Shaping a nanobody against a LexA-family protein

An arginine on a helix stands out in this site, flanked by glutamines and lying near a pair of exposed strands. It belongs to our target, a LexA repressor DNA-binding domain-containing protein from Peptoclostridium litorale. All structures and binding outcomes here come from computation, and none has been measured.

The target: MADDVKEYEITSLESQMLEYIRECQQVYCCSPTQREIGCRVDRCVSIVNRHLKKLENAGILKLRGVRRIEVVSASGDRKIRND

The starting nanobody: QVQLQESGGGLVQAGGSLRLSCKASGISLDLHEVTWYRQAPGKERELVALITSEKNRATVDSVKGRFTISRDNVQNTVYLEMNNLKPEDTAVYYCNAQLQGTPTAYWGQGTQVTVSS

Co-folded model of the target and the binder:
Amino acid sequence: MADDVKEYEITSLESQMLEYIRECQQVYCCSPTQREIGCRVDRCVSIVNRHLKKLENAGILKLRGVRRIEVVSASGDRKIRND
Amino acid sequence: QVQLQESGGGLVQAGGSLRLSCKASGISLDLHEVTWYRQAPGKERELVALITSEKNRATVDSVKGRFTISRDNVQNTVYLEMNNLKPEDTAVYYCNAQLQGTPTAYWGQGTQVTVSS
């Protein structure tokens, strides 16, 4: 039994999405909504959702609800809890 | 004081190999997603590869099968192994570390990779 973590091939659209998510986290201190991502990459919400799910299935991000999209796994090391 | 230091760049002939390192001080990379970017002269910076804290990896199509990202949490270092290098891979390569669930991110100063034909 091999414990293979497959390397995920990022499409151009997915790269743009990931970069925008990271930009929002760094600039606005929150993740964008799927609709906001769609506006940035000029795609409808259903297409954005499909690609976000693919990235989640590959372990690249986690979809945790509105405005909470994590590009890395959630660890237990949180210094500050916010409401 | 947080620092990310890239190293391992240089001049190499097409078809050659290099291994870039991104070594951190002041933070522990094991809680960070680490991403390699590159920027060629006159071009926009582009994402090349990333590795999550759980060691899930992703690469862009243009480097699939040639570049491999890995992490060594004991040495607090992330690597980008670059094989079968092509002249179009010529760029300054930057590492970026983002702490999970926060806006906190750090950039290295970059390391030059030049691939001659």

Numbering runs sequentially along each chain, with no antibody scheme. Edited residues always belong to the nanobody, and the partners they touch belong to the target. Each candidate is built on the working design, the best so far, and compared with it.

We begin with A58V+A105G. In CDR2, Ala58 rests against Tyr8, Ile10 and Ile60, while Ala105 in CDR3 touches Gln26. Incorporating the pair is predicted to reduce affinity. No reliable pose emerges, so the contacts cannot say why.

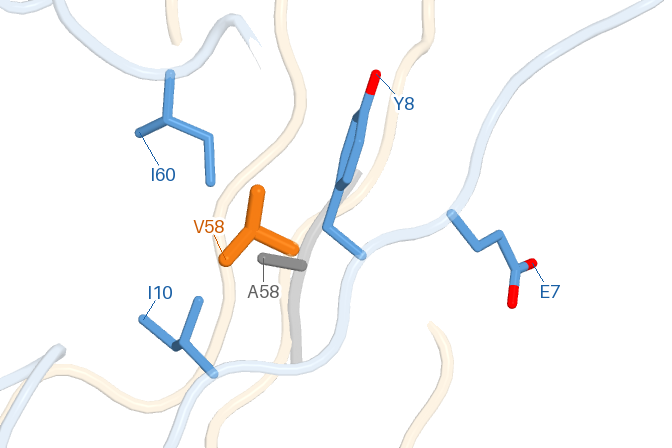
A58V near target Glu7, Tyr8, Ile10 and Ile60, with the old side chain gray, the new one orange and target residues blue. These views use one predicted model apiece and draw its polar contacts as dashes; the discussion ignores those that don't recur across predictions.

Next is E33I+Q98Y. Glu33 in CDR1 forms a salt bridge with the helix arginine, Arg22, and Gln98 in CDR3 hydrogen-bonds to Gln25. This candidate is classed as affinity-enhancing in the prediction and becomes the working design. Ile33 meets Val71, Tyr98 lies against Gln26, and the nanobody's Leu31 gains a backbone hydrogen bond with target Ala74. Nonpolar packing and the new backbone pairing plausibly outweigh the lost salt bridge.

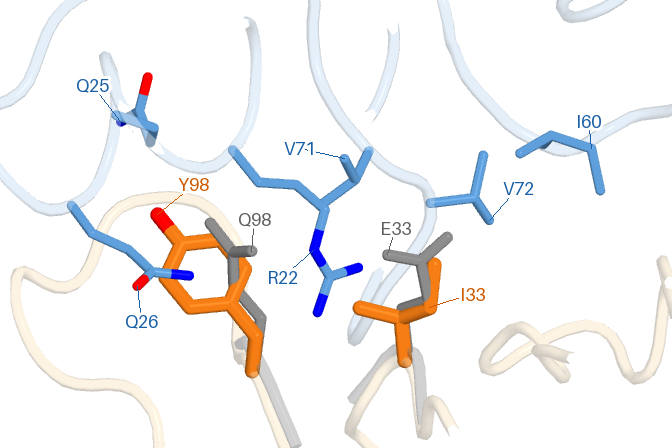
E33I+Q98Y with target Arg22, Gln25, Gln26 and Val71.

S53N+N96Q enlarges CDR2's Ser53, which touches Ser73, and CDR3's Asn96, which hydrogen-bonds to Arg22. Predicted binding is impaired. Gln96 keeps that bond, but Asn53 finds no lasting partner, the pose moves, and Leu31 lets go of target Ala74. There may be little room beside this target loop.

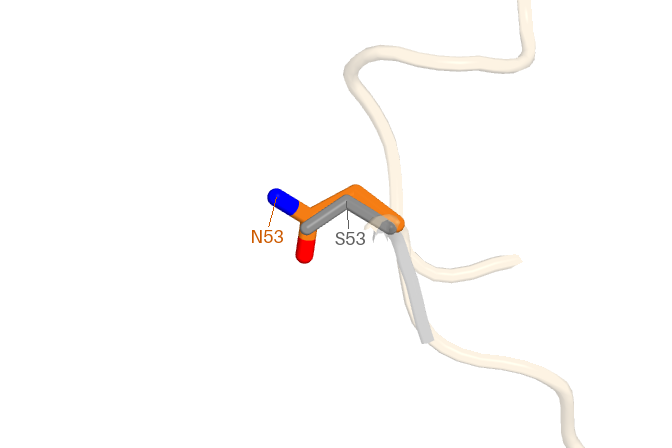
S53N, with the old binder laid onto the new pose.

S53L+Y98E replaces the same serine and the tyrosine lying against Gln26. The prediction flags it as probably looser than the working design. Glu98 makes a salt bridge with Arg22, but Leu53 holds nothing steadily, and Leu31 again loses Ala74. One charge pair apparently cannot cover those losses.

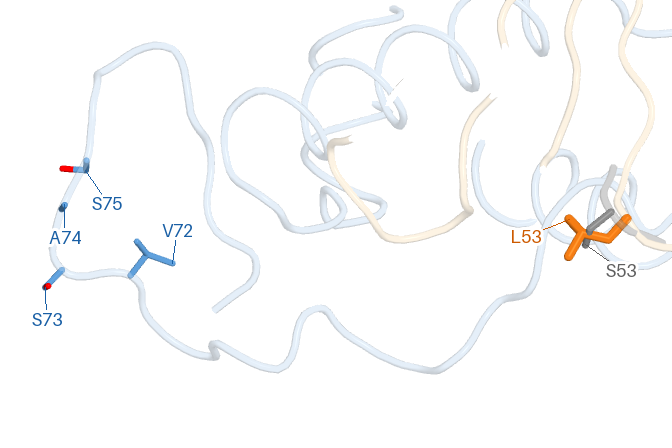
S53L beside target Val72, Ser73, Ala74 and Ser75.

S53F+Y98H puts new rings at those two positions, facing Ser73 and Gln26. The computed verdict is destabilizing for binding. Phe53 does settle against Ser73 and Ala74, but His98 only grazes Arg22 and Gln26. The smaller ring may cover too little of the helix.

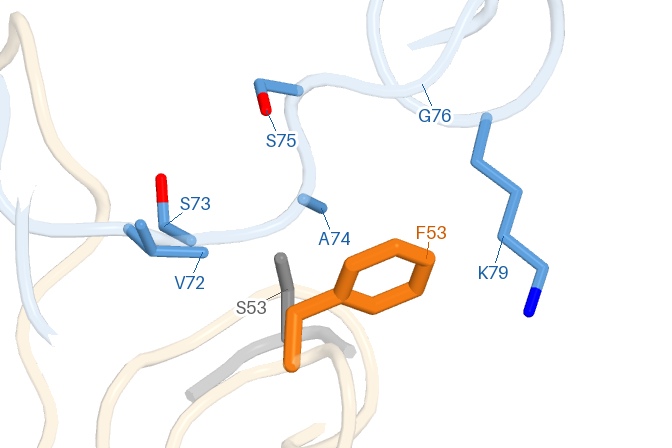
S53F beside target Ser73, Ala74 and their neighbors.

S53T+E54Y changes the serine along with Glu54, which touches Val72 and hydrogen-bonds to Ser75. Incorporating these edits is expected to reduce affinity sharply. Thr53 only brushes the loop, Tyr54 has no stable partner, and the nanobody's Leu31 and Gln100 lose their bonds to the target backbone. Extra bulk may unseat the neighboring binder loops.

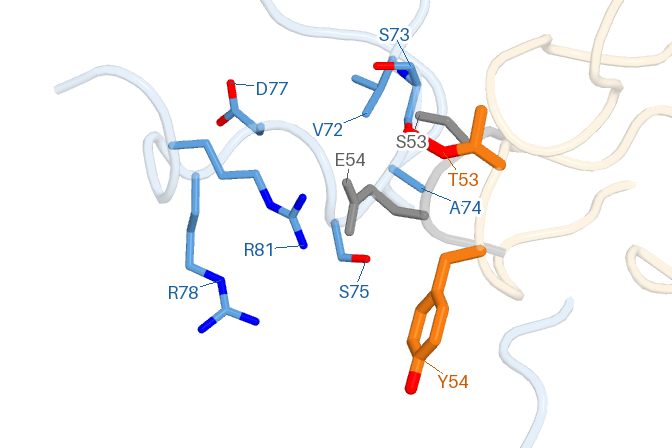
S53T+E54Y with target Val72, Ser73, Ala74 and Ser75.

In H32Y+P103Y, both old residues are marginal: His32 in CDR1 skims Ser73, and Pro103 in CDR3 skims Gln26. The predicted class is affinity-enhancing, and both edits join the working design. Tyr32 remains peripheral, while Tyr103 lies against Gln25 and Cys29, and Tyr98 now also meets Arg22. Broader coverage of the helix end is the likely benefit, though neither edit is tested alone.

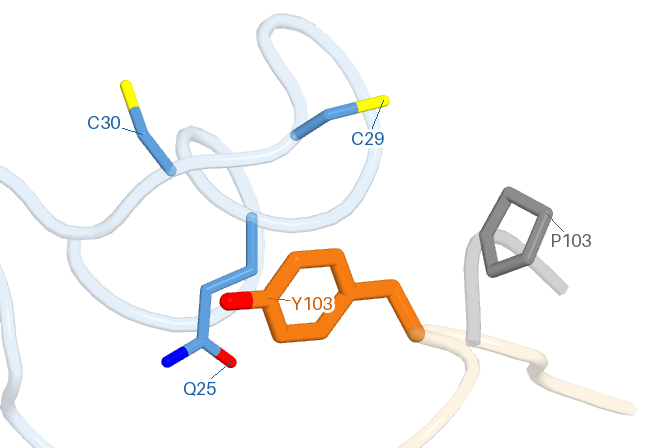
P103Y near target Gln25, Cys29 and Cys30, with the old binder laid onto the new pose.

K55G+G101D takes CDR2's Lys55, which has no regular partner, and CDR3's Gly101, which brushes Ser73, Ala74 and Ser75. Modelled binding is improved, so the pair is carried forward. Asp101 rests against Ser75, a suitably polar neighbor, while Gly55 stays out of contact. Glycine might ease the CDR2 turn, but the contacts explain little.

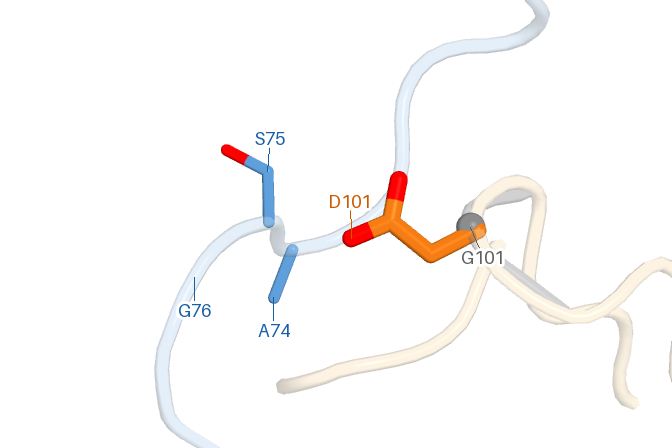
G101D beside target Ala74, Ser75 and Gly76.

Now comes E54Q+Q100L. Glu54 by this point forms a salt bridge with Lys62 and touches Val72. Gln100 in CDR3 lies along Glu70 and Val71 and hydrogen-bonds to Gln25, Ser73 and the Val71 backbone. The candidate is flagged as probably looser in the prediction. The pose changes, Gln54 disengages, and Leu100 ends up on Leu61 and Lys62. Leucine's side chain cannot hydrogen-bond and glutamine has no charge, so both edits may remove an anchor.

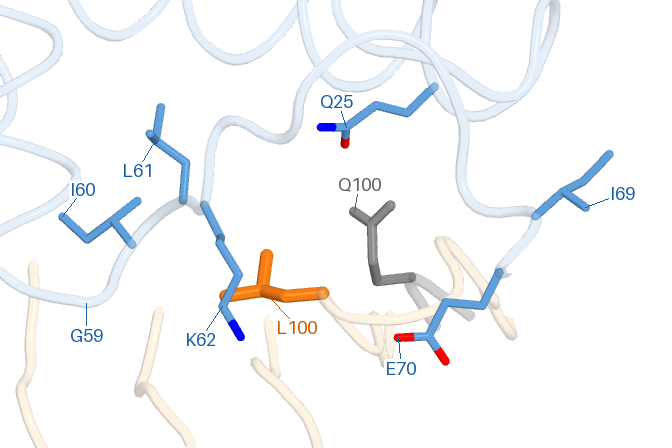
Q100L with target Gln25, Leu61, Lys62 and Glu70.

A58V+A105G is then tried on the current working design, where Ala58 touches Tyr8 and Ala105 only grazes Gln26. The computed verdict is strongly destabilizing. Val58 reaches Ile10 and Ile60, but the nanobody's Thr52 and Glu54 leave target Val72, and the Lys62 salt bridge breaks. The branched side chain may lever CDR2 out of place.

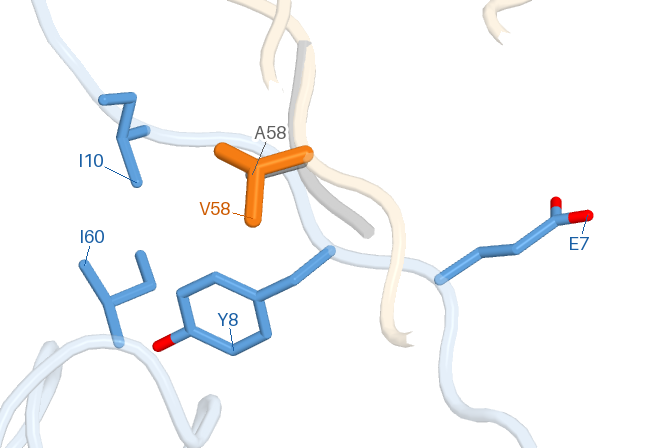
A58V with target Glu7, Tyr8, Ile10 and Ile60.

L29F+A105G pairs the same alanine edit, beside Gln26, with a change at CDR1's Leu29, which has no steady hold on the target. Incorporating them is predicted to lower affinity. Phe29 gains no partner and Gly105 still grazes Gln26, leaving the drop unexplained by contacts.

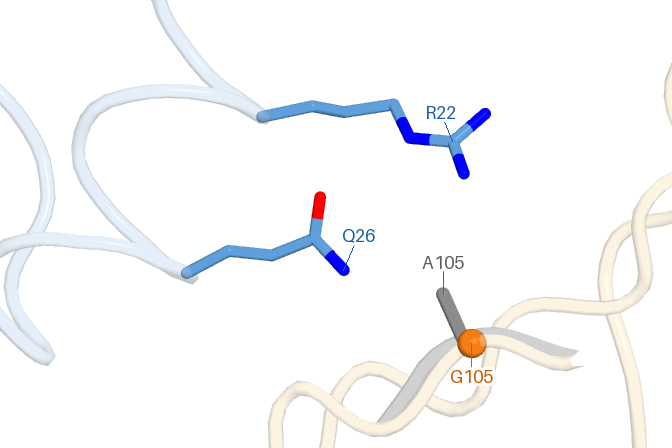
A105G near target Arg22 and Gln26.

T52V+Y103W edits Thr52, which sits against Val72, and Tyr103, which covers Gln25 and Cys29. The prediction classes it as affinity-reducing. Val52 adds Ile60, and Trp103 extends to Cys30 and Asn82, but Tyr98 loses Val71 and Gln100 loses its bond to Gln25. The added reach seems to come at the expense of well-placed neighbors.

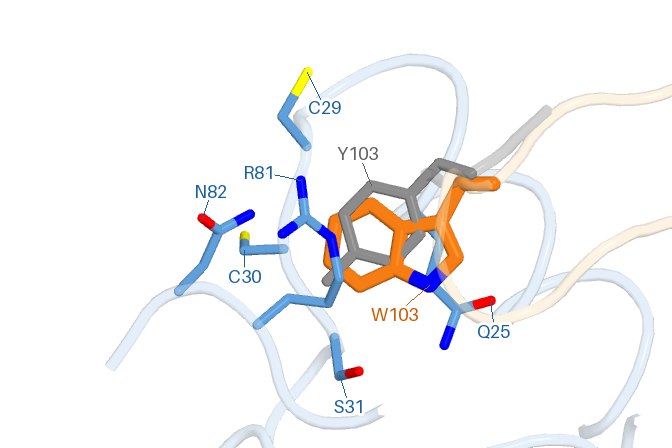
Y103W with target Gln25, Cys29, Cys30 and Asn82.

In N56D+Y98W, CDR2's Asn56 starts out bonded to the Gly59 backbone. Tyr98 lies against Arg22, Gln26 and Val71 and hydrogen-bonds to Gln25. Predicted binding is severely impaired. Asp56 makes only glancing contacts, Trp98 keeps Arg22 and Val71 but loses both glutamines, and Asn96 releases Arg22. Aspartate lacks asparagine's hydrogen-bond donor and tryptophan lacks tyrosine's hydroxyl, either of which could matter.

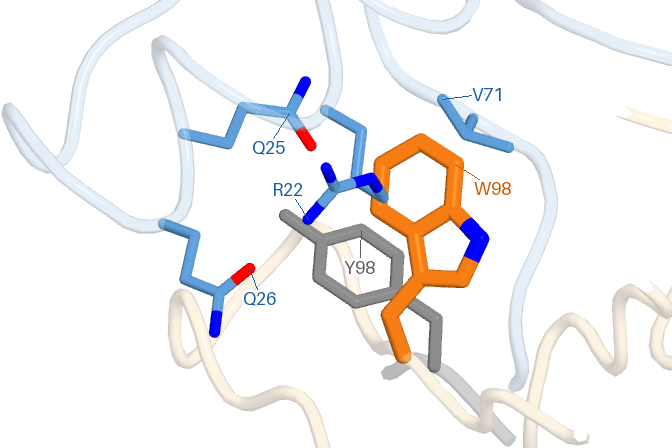
Y98W with target Arg22, Gln25, Gln26 and Val71.

I27Y+T52N changes CDR1's Ile27, which brushes Arg81, and the threonine against Val72. The prediction flags it as probably much looser. Tyr27 finds no partner, and Asn52 trades Val72 for a bond to the Gly59 backbone. The nanobody also loses its grip on Ala74 and Lys62, suggesting that threonine's fit helps position the loops.

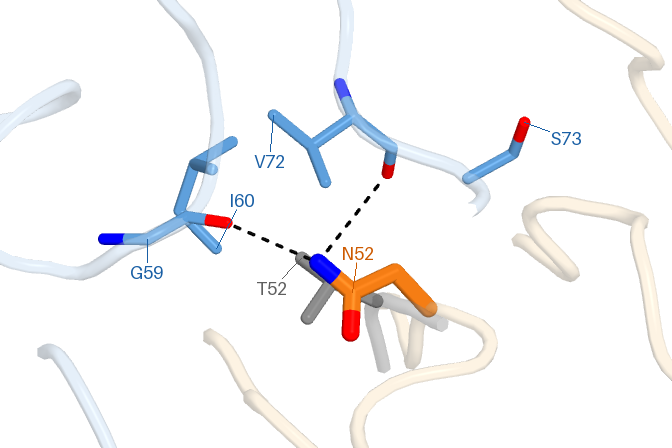
T52N among target Gly59, Ile60, Val72 and Ser73.

G26E+Y98D replaces CDR1's Gly26, which skims Asn82 and Asp83, and the tyrosine spanning the helix and Val71. The modelled verdict is destabilizing. Glu26 makes no lasting contact, while Asp98 forms a salt bridge with Arg22 and a hydrogen bond with Gln26. As with glutamate here, pairing charges appears a poor exchange for the ring's packing.

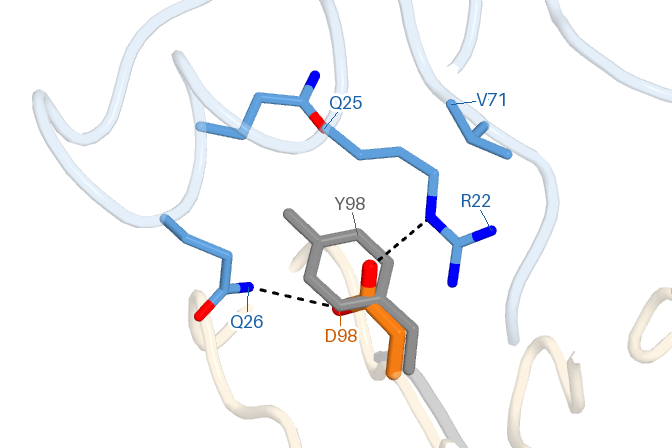
Y98D with target Arg22, Gln25, Gln26 and Val71.

S53P+E54Q alters Ser53, which now touches Ser73 and bonds to the Ala74 backbone, and Glu54, the partner of Lys62 and Val72. Incorporating both is expected to reduce affinity. Neither new residue stays in contact, the pose shifts, and Leu31 leaves Ala74 and Arg78. Losing the hydroxyl and the charge together probably frees this edge of the interface.

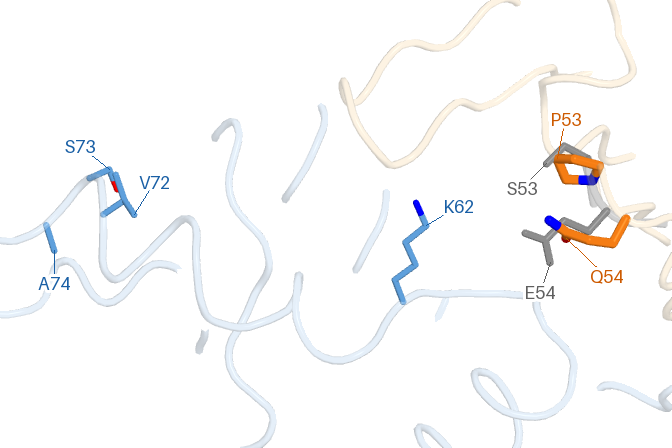
S53P+E54Q with target Lys62, Val72, Ser73 and Ala74.

The best design overall carries H32Y+E33I+K55G+Q98Y+G101D+P103Y. It is predicted to bind far better than the start, with a confidently modelled interface.

Its sequence: QVQLQESGGGLVQAGGSLRLSCKASGISLDLYIVTWYRQAPGKERELVALITSEGNRATVDSVKGRFTISRDNVQNTVYLEMNNLKPEDTAVYYCNAYLQDTYTAYWGQGTQVTVSS

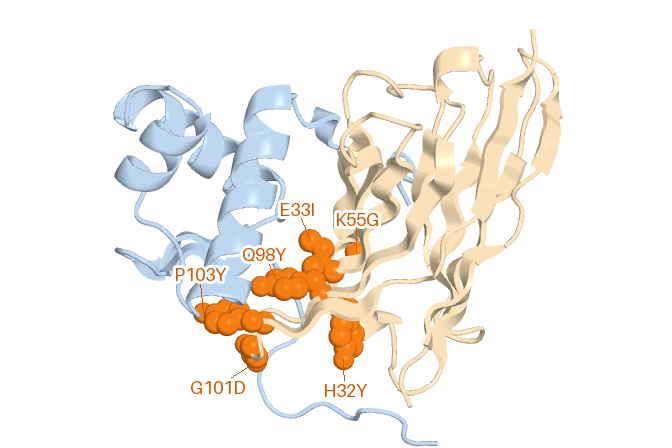
The final complex, with the target pale blue, the binder pale orange and side chains that differ from the start as orange spheres.

Because the edits come in pairs, single-position preferences are inferences. On the target's helix, the predictions favor tyrosines at binder positions 98 and 103, covering Arg22, Gln25, Gln26 and Cys29, while the binder's Tyr37 and Asn96 give Arg22 neutral hydrogen-bond partners. Along the target's Val71 to Ser75, they favor a nonpolar Ile33, a compact Thr52, a small hydroxyl-bearing Ser53, a hydrogen-bonding Gln100 and a polar Asp101, with Leu31 paired to the Ala74 backbone.

Elsewhere, the predictions favor an acidic Glu54 opposite target Lys62, the amide of Asn56 at the Gly59 backbone, and a small Ala58 where the binder's Arg57 and Thr59 pair with the target strand at Tyr8 and Ile10. They disfavor acids at 98, tryptophan in place of Tyr98 or Tyr103, glycine at 105, and anything bulkier at 53 or 58. Above all, they disfavor new contacts that cost the binder its hold on the target's backbone and Lys62.